# Reviewing nanobody swaps against a Kordiimonas DUF427 protein

The target is a DUF427 domain-containing protein from Kordiimonas, possibly just one domain of it.

Target sequence: MPVKHNNETVNGPGYAKNPDHQVNCENVTIDIKVSAAGVLLSRAQNAILLTETGYSPQYYVPRSAINFDALKEISLSTYCPFKGQARYWAIKDDEEDTPVLWGYDDPYLEVKQLSACAAFYTDRVEFRVTE

The site spans strands, loops and a little helix, mixing aromatic target residues (Tyr55, Phe82, Trp102, Tyr121) with charged ones (Glu52, Lys83, Asp123, Arg124). The binder is a nanobody that engages it with all three CDR loops.

Starting nanobody: QVQLQESGGGLVQAGGSLRLSCAASGRTSILATMGWFRQAPGKEREFVAAILLSTGTTYDADSVKGRFAISRDNAKNTVYLQMNSLKPEDTAVYYCAAGPGPQSVIFEEVYQYWGQGTQVTVSS

Numbering is sequential along each chain and follows no antibody scheme. Every swap is made in the nanobody, and each design is compared with its parent, the best design up to that point. However plausible, the structures and binding effects described here are computed, not measured.

## p.Ser104Lys

This CDR3 swap is predicted to diminish binding severely. The parent's serine hydrogen-bonds to target Glu52 and Lys83. The lysine design cannot be placed reliably on the target, so any explanation is tentative, but a long, positive side chain may fit poorly beside target Lys83.

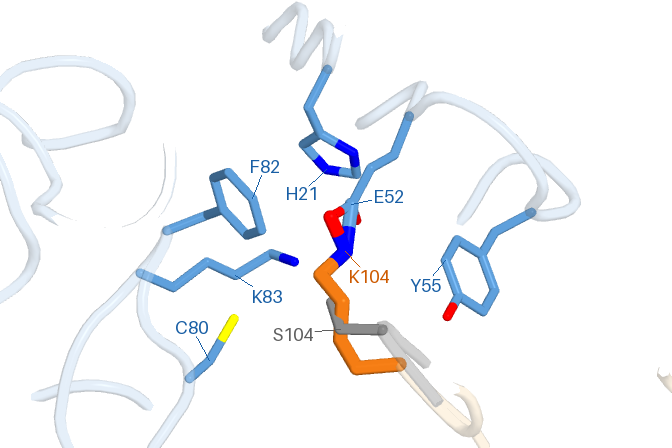
The p.Ser104Lys swap near target Glu52 and Lys83, with the old side chain gray, the new one orange and target residues blue. The close-ups each come from a single predicted structure, whose polar contacts are dashed; the text counts only contacts that most of the models share.

## p.Val105Trp

Tryptophan at this CDR3 position is predicted to diminish binding. Like valine, it rests against target Tyr55, and its backbone adds a hydrogen bond to that residue. However, binder Tyr59 loses its own contact with Tyr55, suggesting that the bulky ring gains its place at a neighbor's expense.

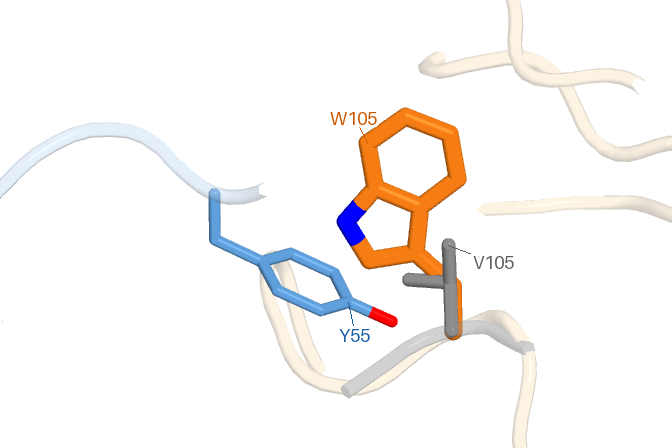
The p.Val105Trp swap beside target Tyr55.

## p.Pro102Lys

Lysine in place of this CDR3 proline is predicted to boost binding, and the design becomes the parent. Proline lies against target Trp102, whereas lysine runs along target Tyr121 and forms a salt bridge with Asp123. Its hydrocarbon stem and charged tip plausibly suit that aromatic and acidic pair. In CDR1, Ile30 gains contact with target Leu76, while binder Arg27 loses its hydrogen bond to the target's Glu96 backbone.

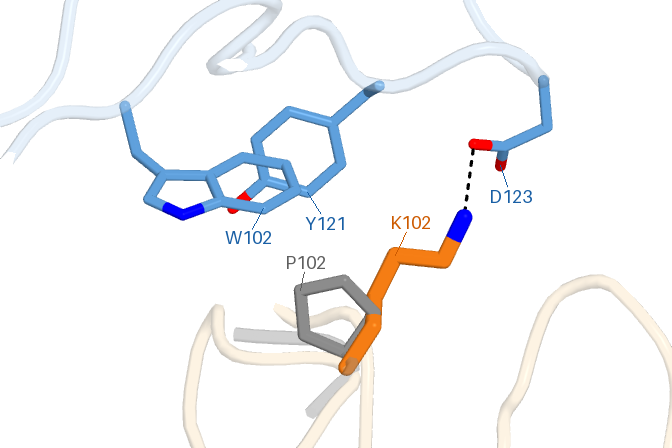
The p.Pro102Lys swap with target Trp102, Tyr121 and Asp123.

## p.Ser54Gly

Removing this CDR2 side chain is predicted to boost binding, so glycine is carried forward. Serine touches and hydrogen-bonds to target Asp123, which glycine only grazes, so the local contacts do not explain the gain. The benefit may be indirect: binder Gln103 shifts its hydrogen bond from the backbone of target Ser56 to target Tyr60.

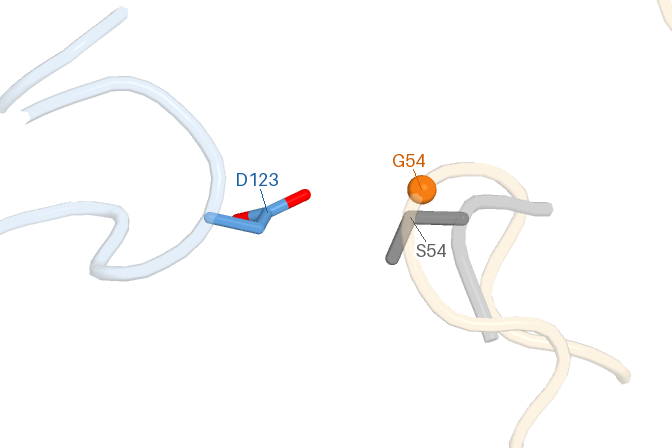
The p.Ser54Gly swap next to target Asp123.

## p.Lys102Phe

Predicted binding diminishes with phenylalanine at CDR3 position 102. The ring keeps contact with target Tyr121 and adds Gln58 and Trp102, but the salt bridge to Asp123 disappears, as does the bond between binder Gln103 and target Tyr60. The extra packing apparently fails to repay those polar losses, and lysine stays.

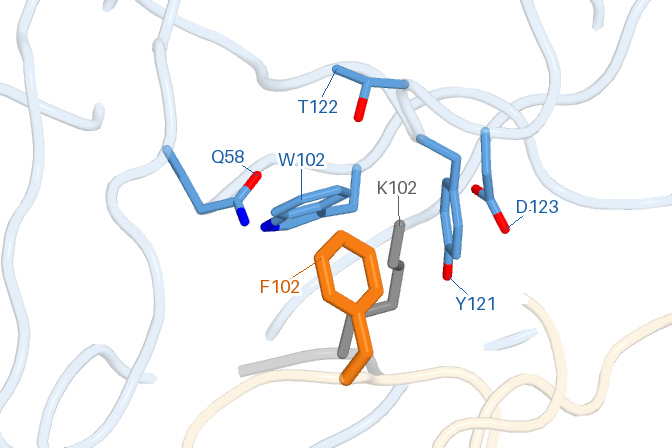
The p.Lys102Phe swap among target Gln58, Trp102, Tyr121 and Asp123.

## p.Lys102Val and p.Gln103Glu

Together, these CDR3 swaps are predicted to boost binding, and both enter the parent. Valine gives up the salt bridge to target Asp123 and sits against target Trp102 and Tyr121. Glutamate preserves glutamine's hydrogen bond to target Tyr60 and contact with Trp102, trades packing on Gln58 for Tyr60, and adds a salt bridge to Lys83. Binder Ala32 also comes to rest on target Tyr121.

A compact hydrophobic residue beside a new charge pair seems to suit this surface, though neither swap can be credited alone.

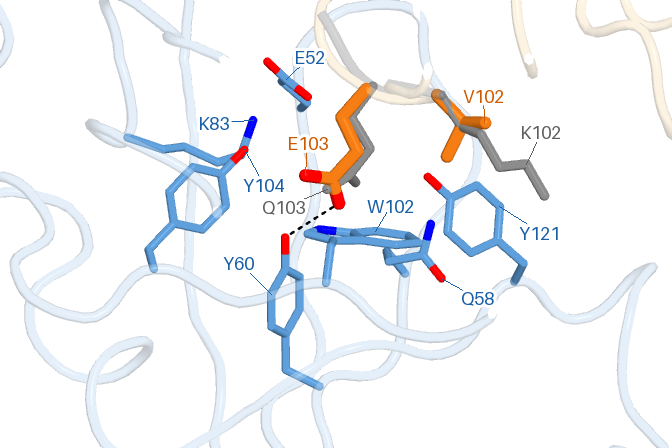
The p.Lys102Val and p.Gln103Glu swaps with target Tyr60, Lys83, Trp102 and Tyr121.

## p.Ser104Lys and p.Phe107Leu

This CDR3 pair is predicted to diminish binding. Lysine hydrogen-bonds to target His21 and touches Glu52, Tyr55, Cys80 and Phe82, but serine's bonds to Glu52 and Lys83 are gone. Leucine keeps target Phe82 and reaches Pro81, while losing phenylalanine's contacts with Asn18 and His21. The salt bridge from framework Glu44 to target Lys17 also breaks. Lysine is suspect given its earlier result, but leucine's share cannot be separated.

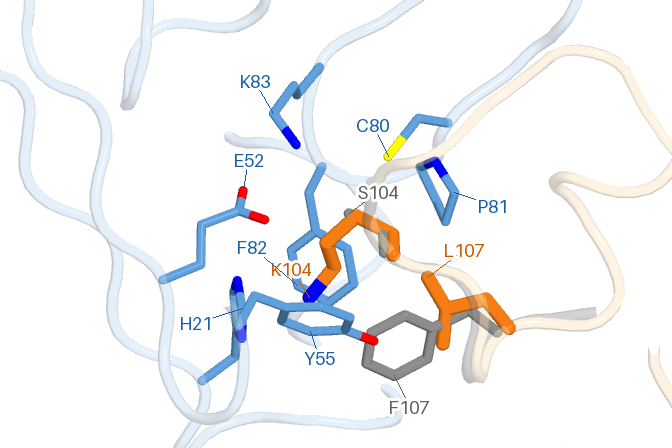
The p.Ser104Lys and p.Phe107Leu swaps near target His21, Glu52, Pro81, Phe82 and Lys83.

## p.Pro100Ala

Alanine at this CDR3 position leaves predicted binding essentially unchanged, and the parent keeps proline. The backbone hydrogen bond to target Tyr121 and contact with Tyr88 survive, while contacts with Leu76 and Thr78 go. Binder Glu44 loses its salt bridge to target Lys17 here too, which suggests that the bridge is dispensable.

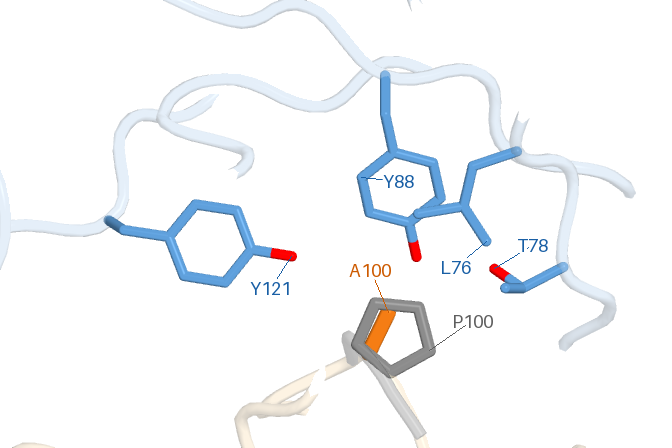
The p.Pro100Ala swap with target Leu76, Thr78, Tyr88 and Tyr121.

## p.Gln112Leu

No clear change in binding is predicted for this CDR3 swap, which is not retained. Glutamine only brushes target Ser77 and Thr78, while leucine settles against Thr78. The position probably lies too near the edge of the interface for that contact to matter.

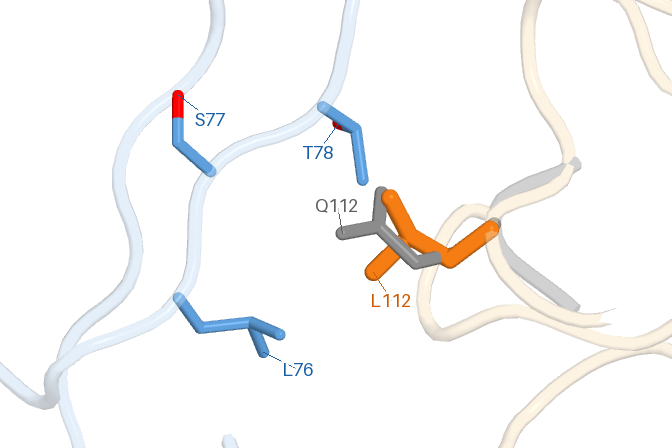
The p.Gln112Leu swap beside target Leu76, Ser77 and Thr78.

## p.Arg27Lys

Exchanging these positive residues in CDR1 is predicted to be neutral, so arginine remains. In the parent it hydrogen-bonds to the backbone of target Ser75; lysine instead touches target Asp97 and forms a salt bridge with it. One polar contact with a target loop appears about as useful as the other.

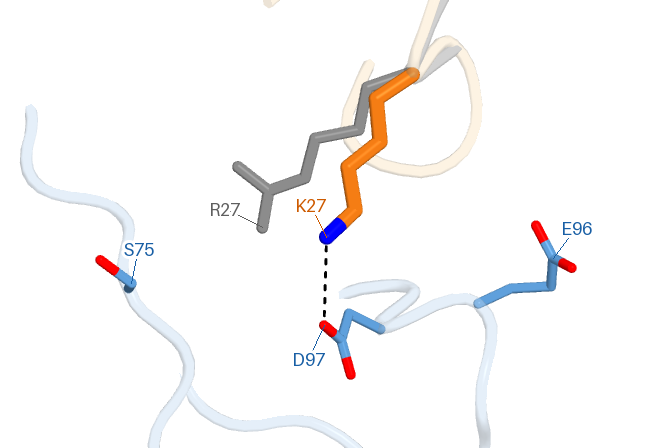
The p.Arg27Lys swap near target Ser75, Glu96 and Asp97.

## p.Tyr59Phe

Predicted binding holds steady when this CDR2 tyrosine loses its hydroxyl, and the parent stands. Both rings lie against target Tyr55, so the hydroxyl seems to contribute little.

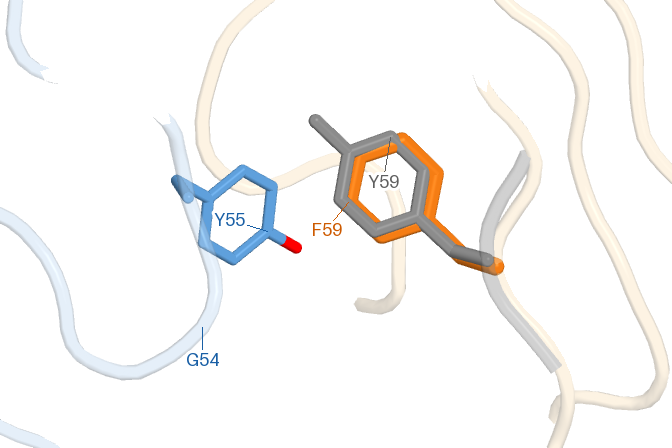
The p.Tyr59Phe swap with target Gly54 and Tyr55.

## p.Ala32Asp

Aspartate at this CDR1 position is predicted to diminish binding. It keeps alanine's contact with target Tyr121 and gains a salt bridge to Arg124, but also brings negative charge close to target Asp123. Repulsion, perhaps with the cost of stripping water from the carboxylate, may outweigh the new bridge. Binder Glu44 also parts from target Lys17.

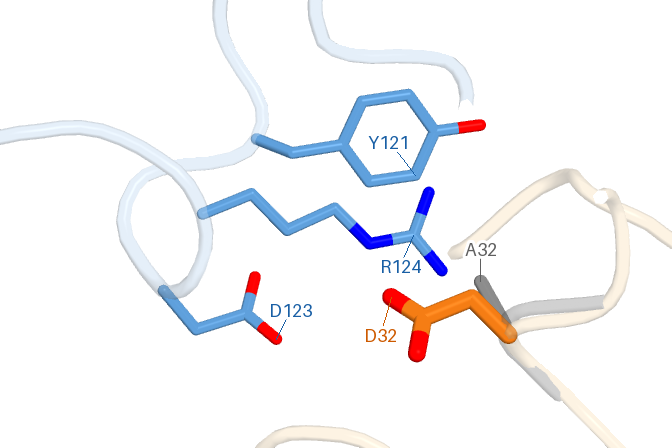
The p.Ala32Asp swap among target Tyr121, Asp123 and Arg124.

## p.Ser104Thr

Threonine at CDR3 position 104 is predicted to bind about as well as serine and is not adopted. Its hydroxyl maintains the hydrogen bonds to target Glu52 and Lys83, and the residue adds packing against Glu52, Cys80 and Phe82. Binder Glu103 now lies near the like-charged target Glu52, possibly offsetting any gain. Set against the lysine designs, this points to a preference for a small, hydroxyl-bearing side chain.

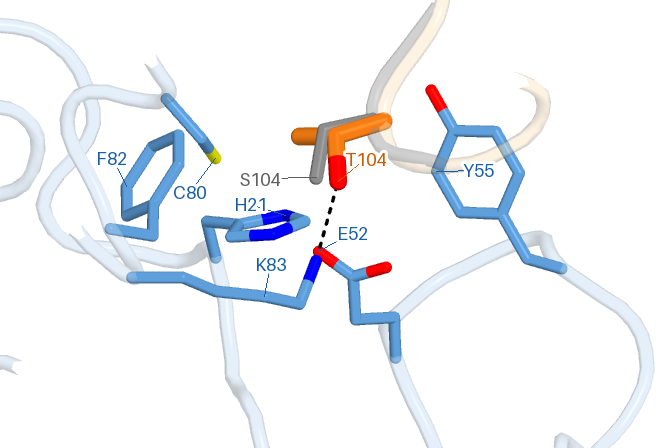
The p.Ser104Thr swap with target Glu52, Cys80, Phe82 and Lys83.

## p.Tyr59Trp

Enlarging this CDR2 ring has little effect on predicted binding, so tyrosine stays. Tryptophan still leans on target Tyr55 and adds a hydrogen bond to the Gly54 backbone, without evident benefit. The aromatic residues tried here appear interchangeable.

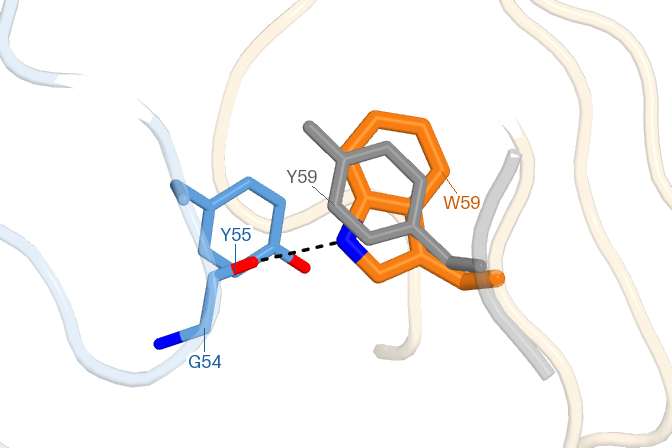
The p.Tyr59Trp swap beside target Gly54 and Tyr55.

## p.Pro100Val and p.Val110Gly

Combined, these CDR3 swaps are predicted to diminish binding sharply. Valine at 100 reproduces proline's contacts with target Leu76, Thr78, Tyr88 and Tyr121. Glycine at 110 loses the contact with target Cys80 and finds no stable replacement. Elsewhere, binder Ser29 lets go of target Glu96, binder Glu44 loses target Lys17, and binder Glu103 approaches the negative target Glu52. The missing side chain at 110 is the likelier cause, although neither swap is tested alone.

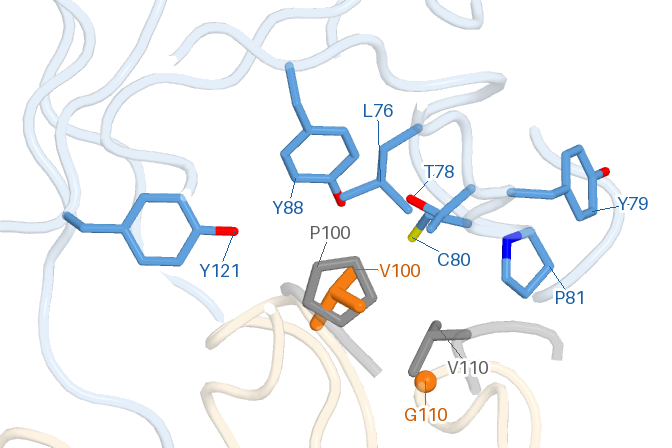
The p.Pro100Val and p.Val110Gly swaps with target Leu76, Thr78, Cys80, Tyr88 and Tyr121.

## The resulting nanobody

The best design carries p.Ser54Gly, p.Pro102Val (by way of lysine) and p.Gln103Glu. It is predicted to bind far better than the starting nanobody, and its interface is modelled with confidence.

Final nanobody: QVQLQESGGGLVQAGGSLRLSCAASGRTSILATMGWFRQAPGKEREFVAAILLGTGTTYDADSVKGRFAISRDNAKNTVYLQMNSLKPEDTAVYYCAAGPGVESVIFEEVYQYWGQGTQVTVSS

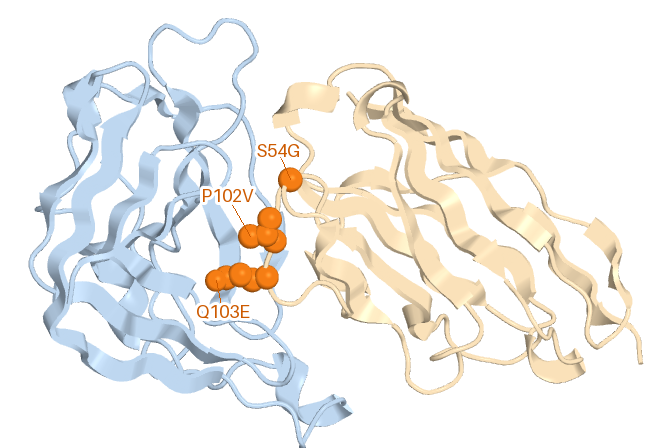
The whole final complex, with the target pale blue, the binder pale orange and side chains that differ from the start as orange spheres.

## What this target wants from a binder

The predictions favor an interface carried by CDR3. At its center, binder Val102 meets target Trp102 and Tyr121, while binder Glu103 engages target Tyr60 and Lys83; the evidence supports these as a pair. Binder position 104 favors serine or threonine for bonding to target Glu52 and Lys83. The binder's hydrophobic Phe107 and Val110 cover target Phe82 and Cys80 and look worth keeping, though each is changed only alongside another swap.

Outside CDR3, the predictions prefer glycine to serine at binder position 54 and alanine to aspartate at 32, and accept any of the tested aromatics at 59. Binder positions 27, 100 and 112 tolerate the single swaps tried without gaining from them.

The models argue against lysine at binder position 104, tryptophan at 105, phenylalanine at 102 alongside Gln103, an acid at 32 near target Asp123, and probably glycine at 110. Added contacts alone are a poor guide here, so each is best weighed against the bonds it displaces and the charges it brings together.